Mutations at the interface of a minibinder with HybE

The binder covers a surface of the [NiFe]-hydrogenase assembly chaperone HybE, from Pseudomonadota, that spans helices, strands and loops and mixes nonpolar side chains with charged ones. All structures and binding effects described here are inferred by computation, and none is measured.

Target sequence: MSSENPTTLVERVFSRIAATRMAGLPLNNPALRVEACGFRRWQDLWLGVLIAPWAINLMLLPGGSAAFRRLGPDEARTWTFPSGEYAFRGGEADGLGPYQSCSLFSPAFEFARHADARHAAQVALAVLLEAPSPRRAFLARLLPAVEQV

Starting minibinder, 94 residues: AKFLTEDSTIKDVANHALLKLKSYAPFKKINEDVFKYYFGEEKANEIFKTLDELAEELDELRKRLEEGEEVIKEAAEVAQEFVKIVNYYTSKIM

The predicted pose of the binder on its target:
Amino acid sequence: MSSENPTTLVERVFSRIAATRMAGLPLNNPALRVEACGFRRWQDLWLGVLIAPWAINLMLLPGGSAAFRRLGPDEARTWTFPSGEYAFRGGEADGLGPYQSCSLFSPAFEFARHADARHAAQVALAVLLEAPSPRRAFLARLLPAVEQV
Amino acid sequence: AKFLTEDSTIKDVANHALLKLKSYAPFKKINEDVFKYYFGEEKANEIFKTLDELAEELDELRKRLEEGEEVIKEAAEVAQEFVKIVNYYTSKIM
Repeated sequence: MSSENPTTLVERVFSRIAATRMAGLPLNNPALRVEACGFRRWQDLWLGVLIAPWAINLMLLPGGSAAFRRLGPDEARTWTFPSGEYAFRGGEADGLGPYQSCSLFSPAFEFARHADARHAAQVALAVLLEAPSPRRAFLARLLPAVEQV
Repeated sequence: AKFLTEDSTIKDVANHALLKLKSYAPFKKINEDVFKYYFGEEKANEIFKTLDELAEELDELRKRLEEGEEVIKEAAEVAQEFVKIVNYYTSKIM
């Protein structure tokens, strides 16, 4: 059900991708595993971070929201967060359906331990959702996913 | 890998850019043949030529940051374009 927190579903779907289509590829960081972090309701959508061996991405999933629309594979849409505006690109996965994502780290080789990647994901969500101040506006410009505000 | 804090300096921003550059060298070395397999040699060469150019631009911006120039937005934009390209083609493999 789209009203249920998607953490377990996202982890299941992307763990399957990690074990199949992405298995053994050298773009994978062996210190990382699939983890869905911090998924919460946001504007009647689900917002969170996906950690995978090949990338760390912000994710938006449908939550029954009329504001969510499916994007084509090369299509992007801008979403406004307290910290600024960010471009999200369309994605889709078997067993999950359509989603939108914004890349935070790609590739993700800079993380020696999975816990470091989880911490980075948590910080990214906090920076994304904090209302602008001079200090936070400065930091938001340094996130890999930040578009011009 | 470290997100910048409220007390970050220009030097801390330059170190962040350097970490992105350090990621690229092993990524390229390991993955050129993978990209040739999935996208063909001509497209793979094109992709890595673009990434090489972005890495060079980011390295120049890192140096300017270390010299005290306020080019933080420019460095972030180059790093983001790099990340967008890598993520796009990785998702096509996925």

The first trial mutates binder proline 26 to lysine and tyrosine 88 to threonine, and engagement with the target likely intensifies greatly. The start has no reliable pose, whereas now Lys26 in helix 1 grazes target Phe109 and Thr88 in helix 3 grazes target Arg89. Such light contacts explain little. Removing proline may steady the helix, but neither mutation is tested alone. The variant becomes the running best.

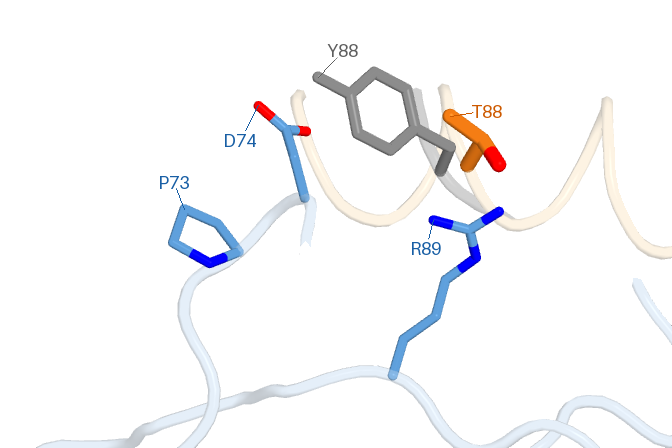
Tyrosine 88 (gray) to threonine (orange), with target Pro73, Asp74 and Arg89 in blue. Only one of the repeated predictions is pictured each time, with dashes for its possible hydrogen bonds; the text counts only contacts that most of the models share.

Methionine 94 to glutamine, at the binder's C-terminus, is predicted to be strongly affinity-reducing. Met94 nestles against target Phe14, Ile17, Met22 and Trp54, and a backbone hydrogen bond links it to Arg21. The variant cannot be placed reliably, probably because a polar amide suits this hydrophobic patch poorly. Met94 stays.

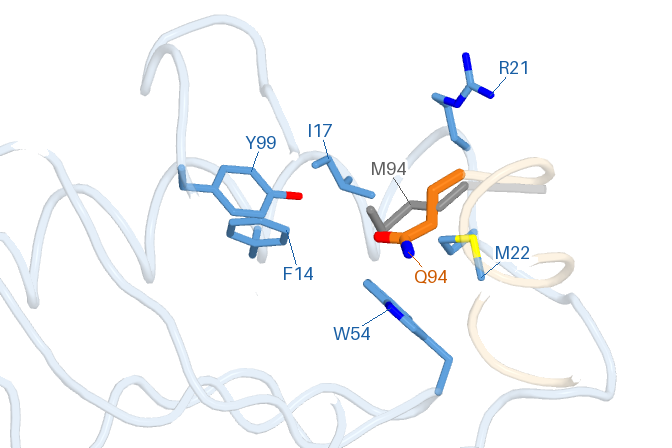
Methionine 94 to glutamine, with target Phe14, Ile17, Met22 and Trp54.

The variant with isoleucine 30 mutated to leucine, in helix 1, is expected to gain affinity. Ile30 rests on target Pro26 and Phe109, which Leu30 only brushes, so the benefit may be indirect. The pose shifts, letting binder Ser23 touch and hydrogen-bond to target Glu110, while binder Asn87 loses its packing against target Ser106. Leu30 is carried forward.

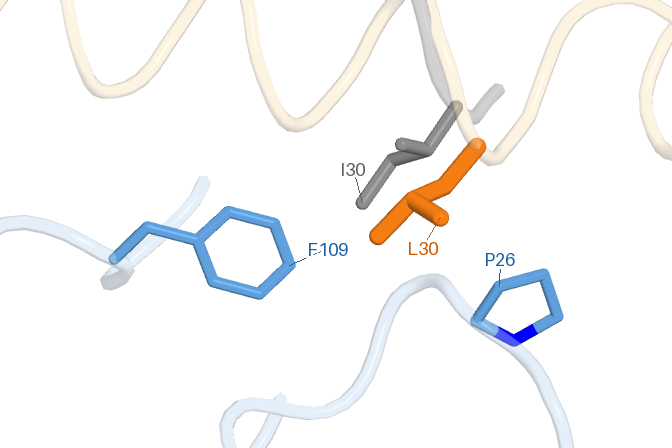
Isoleucine 30 to leucine, with target Pro26 and Phe109.

If isoleucine 72 in helix 3 is mutated to glutamine, the binder is predicted to bind about as strongly. Either side chain lies against target Phe138. Elsewhere, binder Val13 meets target Leu142, and Met94 loses its backbone bond to target Arg21. The running best is unchanged.

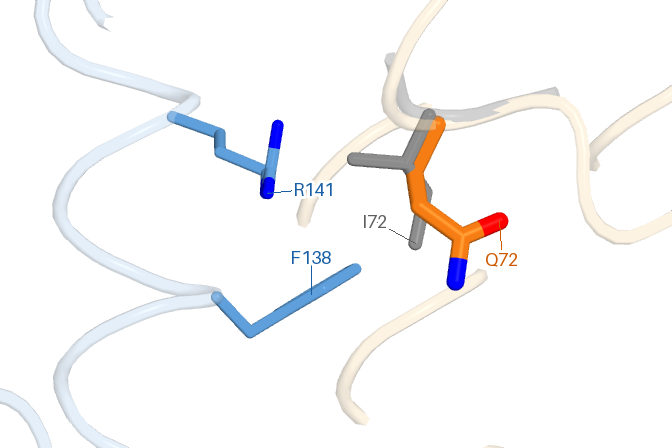
Isoleucine 72 to glutamine, with target Phe138 and Arg141.

With lysine 26 to alanine and isoleucine 93 to glutamine, engagement likely fades sharply. In the running best, Lys26 leans on target Phe109, and Ile93 in helix 3 makes a backbone hydrogen bond to target Arg21. Alanine may be too short to reach the ring, but the variant has no dependable pose and either mutation could be responsible. Neither is kept.

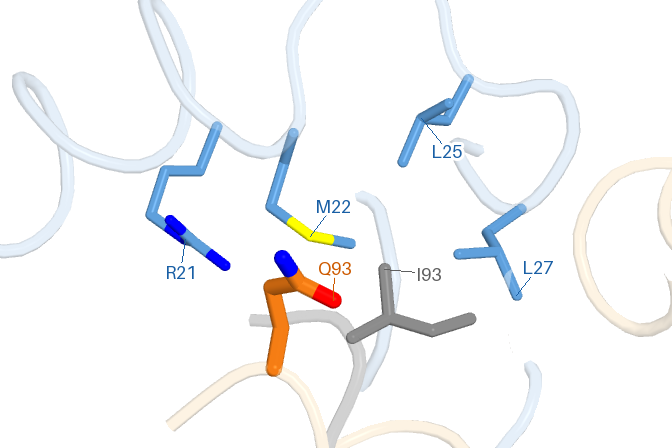
Isoleucine 93 to glutamine, laid onto the earlier pose, with target Arg21, Met22, Leu25 and Leu27.

Valine 83 to serine with methionine 94 to isoleucine is computed to be affinity-reducing. Val83 in helix 3 sits against target Ser103, whereas serine only skims Ser103 and Ser106. Ile94 keeps methionine's partners except target Phe14. Binder Asn87 trades its backbone bond to target Ser106 for other hydrogen bonds to Asn57 and Ser106, and binder Glu6 loses its salt bridge to target Arg136. Thinner packing at either mutated site may explain the decline, and both mutations are dropped.

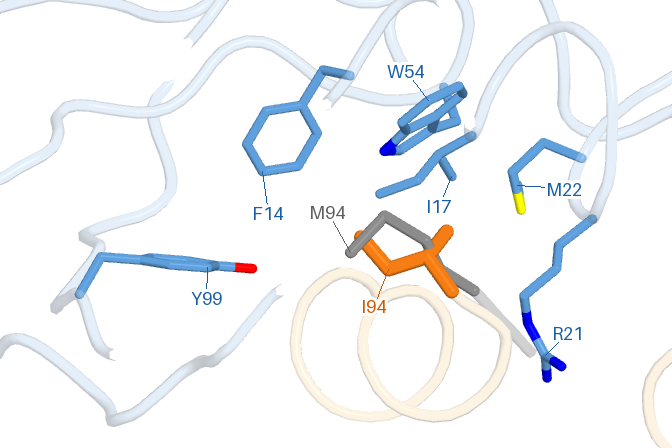
Methionine 94 to isoleucine, with target Phe14, Ile17, Met22 and Trp54.

The variant combining asparagine 31 to methionine and valine 83 to histidine is expected to lose much affinity. Asn31 in helix 1 hydrogen-bonds to the backbone of target Pro26 and Leu27, a role methionine's side chain cannot fill, and histidine may crowd target Ser103. No reliable pose emerges to separate these explanations, and the running best stands.

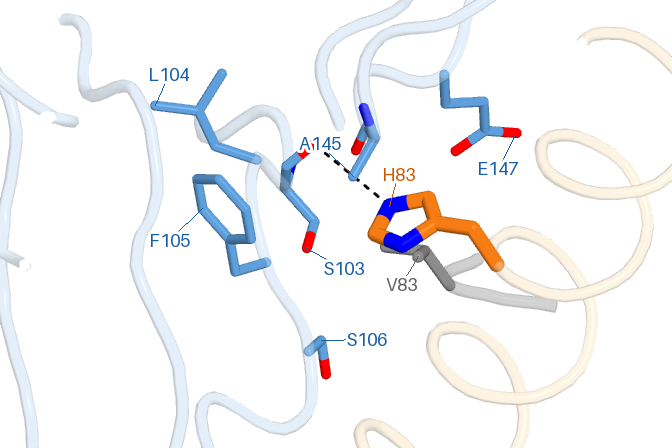
Valine 83 to histidine, with target Ser103, Leu104, Phe105 and Ser106.

If isoleucine 72 is mutated to aspartate and asparagine 87 to leucine, binding is predicted to be far weaker. Aspartate puts a charge where Ile72 meets target Phe138, and leucine removes a polar side chain from helix 3 beside target Ser103 and Ser106. Either mismatch could account for the lack of a settled pose. The pair is discarded.

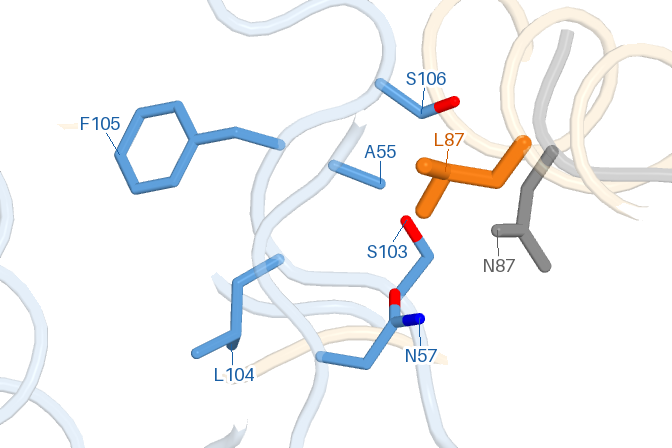
Asparagine 87 to leucine, laid onto the earlier pose, with target Asn57, Ser103 and Ser106.

With lysine 20 to leucine and lysine 26 to asparagine, both in helix 1, engagement likely falls steeply. Leucine cannot reproduce the salt bridge from Lys20 to target Glu110, and asparagine offers target Phe109 less hydrocarbon than lysine does. The pose becomes uncertain, and the two effects cannot be separated. Both lysines stay.

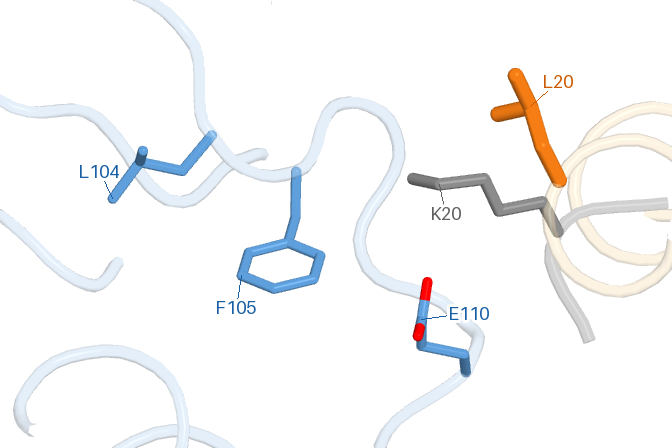
Lysine 20 to leucine, with target Leu104, Phe105 and Glu110.

Phenylalanine 27 to tyrosine, in helix 1, is modelled as strongly affinity-reducing. Phe27 fits against target Leu27, Pro107 and Phe109, while tyrosine loses Leu27 in a shifted pose. The added hydroxyl appears hard to accommodate among these nonpolar groups, and Phe27 is retained.

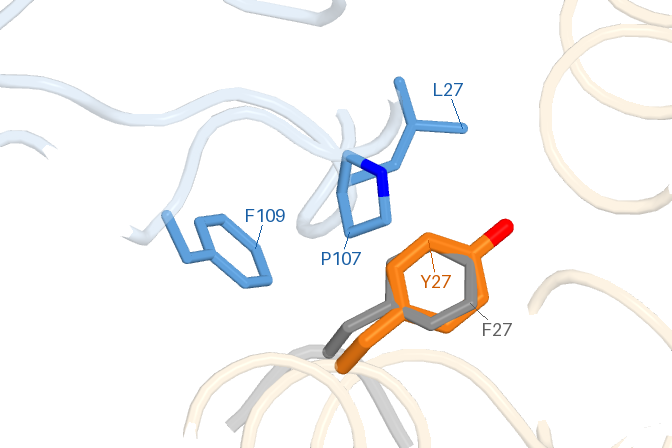
Phenylalanine 27 to tyrosine, with target Leu27, Pro107 and Phe109.

The phenylalanine 3 to leucine variant is expected to keep roughly the affinity of the running best. Phe3, in the N-terminal loop, contacts target Phe105, Ala120, Val123 and Ala124. Leu3 finds no lasting partner, the pose shifts, and binder Glu6 stops packing against target Arg136. The contacts do not explain why this costs so little. Phe3 stays.

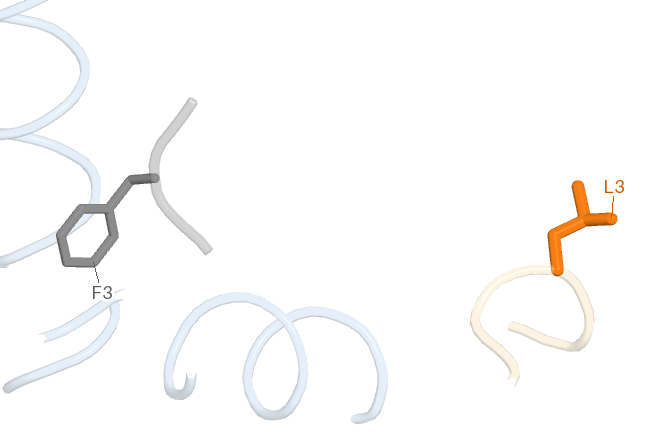
Phenylalanine 3 to leucine, with the old binder laid onto the new pose and no target residue near enough to draw.

If serine 23 is mutated to tryptophan and valine 83 to leucine, the binder is predicted to bind much less strongly. Trp23 in helix 1 still touches target Phe109 and Glu110 but lacks serine's hydrogen bonds to them. Leu83 spreads across target Ser103 through Ser106, and the pose shifts. Lost bonds or excess bulk may outweigh the wider contact, and neither mutation is kept.

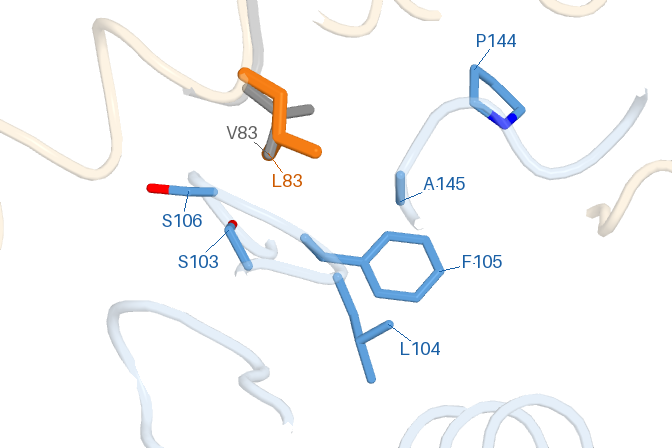
Valine 83 to leucine, with target Ser103, Leu104, Phe105 and Ser106.

With asparagine 31 to valine and methionine 94 to isoleucine, engagement likely fades greatly. Valine has no amide to bond with the backbone of target Pro26 and Leu27, and branched isoleucine may fit less well near target Phe14. The variant has no trustworthy pose, leaving each mutation's share unclear, and it is set aside.

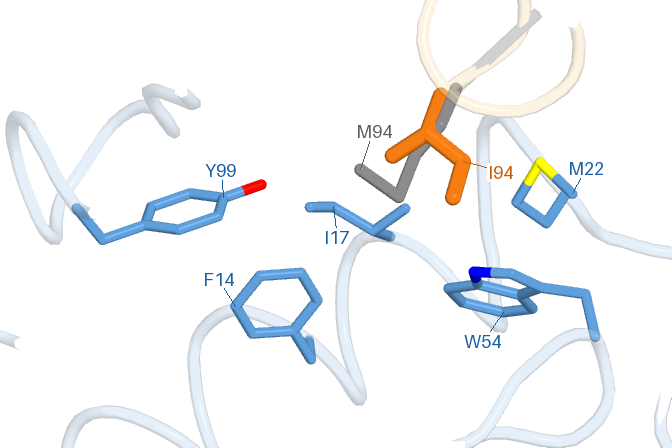
Methionine 94 to isoleucine, laid onto the earlier pose, with target Phe14, Ile17, Met22 and Trp54.

Phenylalanine 3 to leucine with methionine 94 to isoleucine is computed to be strongly affinity-reducing. In a shifted pose, Leu3 touches target Ala120, Val123 and Pro144, Ile94 loses target Phe14 and Ile17, and binder Phe27 parts from target Leu27. Since Leu3 alone is about neutral, Ile94 is the likelier cause, perhaps aggravated by the pairing. The running best holds.

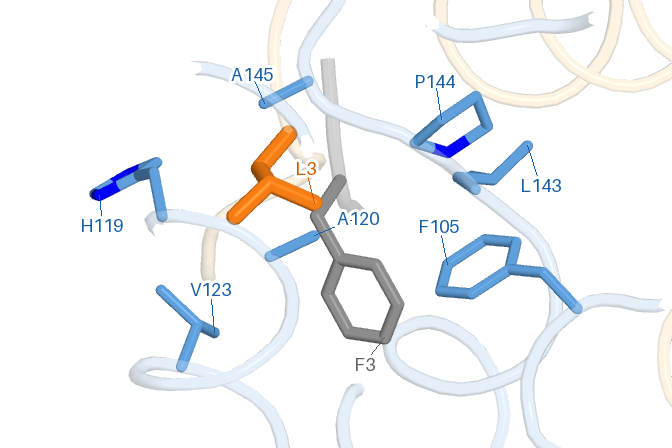
Phenylalanine 3 to leucine, with target Phe105, Ala120, Val123 and Pro144.

The isoleucine 72 to tryptophan variant is expected to keep about the same affinity. The larger side chain reaches target Arg135 as well as Phe138, and the pose shifts. Together with the glutamine result, this suggests a site tolerant of varied uncharged residues. Ile72 remains.

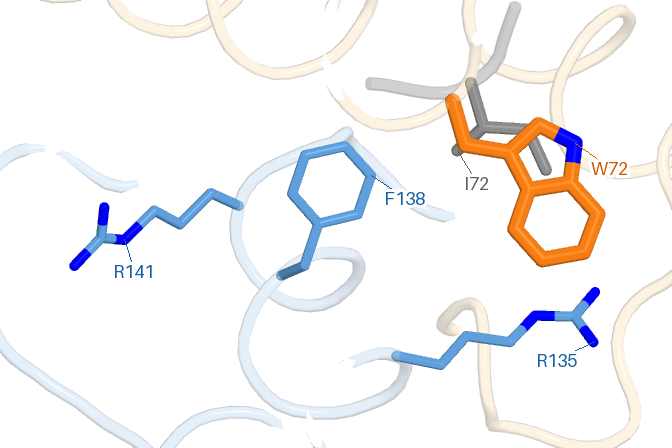
Isoleucine 72 to tryptophan, with target Arg135, Phe138 and Arg141.

If histidine 16 is mutated to alanine and asparagine 87 to aspartate, the binder is predicted to bind more strongly. Position 16 in helix 1 has no persistent target contact before or after. Asp87 preserves the packing against target Ser103 and the backbone bond to Ser106, and adds a salt bridge to Arg89. Binder Ala1, Phe3 and Lys73 also gain contacts with target Glu147, Pro144 and Phe138, respectively. The charge pair is a plausible cause, although Ala16 may contribute. Both mutations are carried forward.

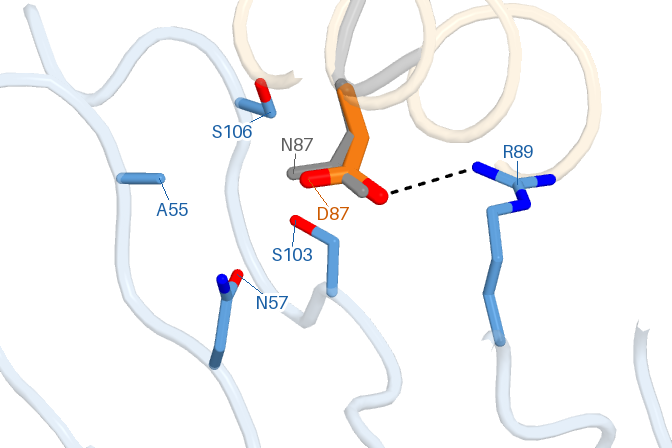
Asparagine 87 to aspartate, with target Asn57, Arg89, Ser103 and Ser106.

With alanine 1 to methionine, engagement likely remains steady. The N-terminal residue exchanges target Glu147 for Phe111. Binder Ser23 gains packing and a hydrogen bond with target Phe109, while binder Thr90 loses target Leu27, and these changes may offset one another. Ala1 stays.

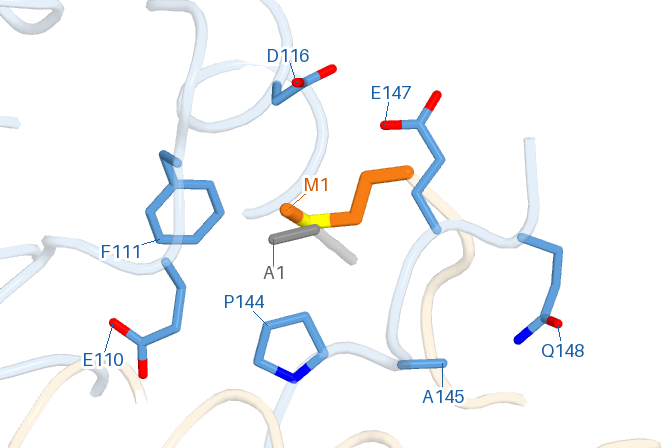
Alanine 1 to methionine, with target Phe111 and Glu147.

The overall best design carries histidine 16 to alanine, proline 26 to lysine, isoleucine 30 to leucine, asparagine 87 to aspartate and tyrosine 88 to threonine. It is predicted to bind far better than the start, through a confidently modelled interface.

Final sequence: AKFLTEDSTIKDVANAALLKLKSYAKFKKLNEDVFKYYFGEEKANEIFKTLDELAEELDELRKRLEEGEEVIKEAAEVAQEFVKIVDTYTSKIM

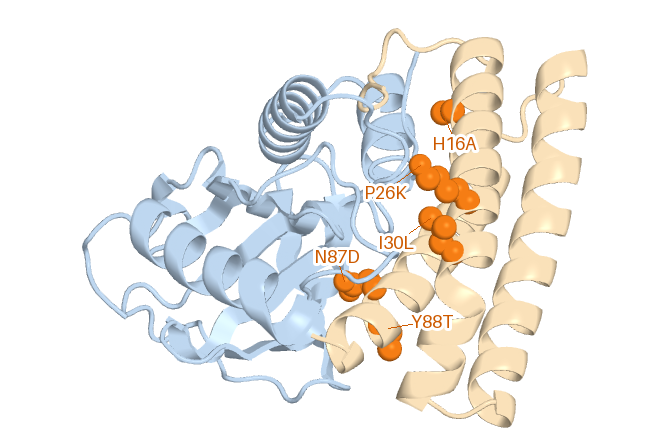
The final complex, with the target pale blue, the binder pale orange and the side chains that differ from the start as orange spheres.

Against HybE, the predictions most clearly favor a flexible, nonpolar methionine at binder position 94, for target Phe14, Ile17, Met22 and Trp54, and phenylalanine at 27, for target Leu27, Pro107 and Phe109. They also prefer leucine to isoleucine at 30. Evidence from paired mutations is less direct, but supports lysine at 20 and serine at 23 facing target Glu110, lysine at 26 against target Phe109, asparagine at 31 bonding to the target backbone, a compact valine at 83, and aspartate at 87 opposite target Arg89. Binder positions 1, 3 and 72 tolerate the single mutations tried. The predictions disfavor glutamine, and probably isoleucine, at 94 and tyrosine at 27, along with combinations that remove the polar contacts of helix 1 or add bulk at 83.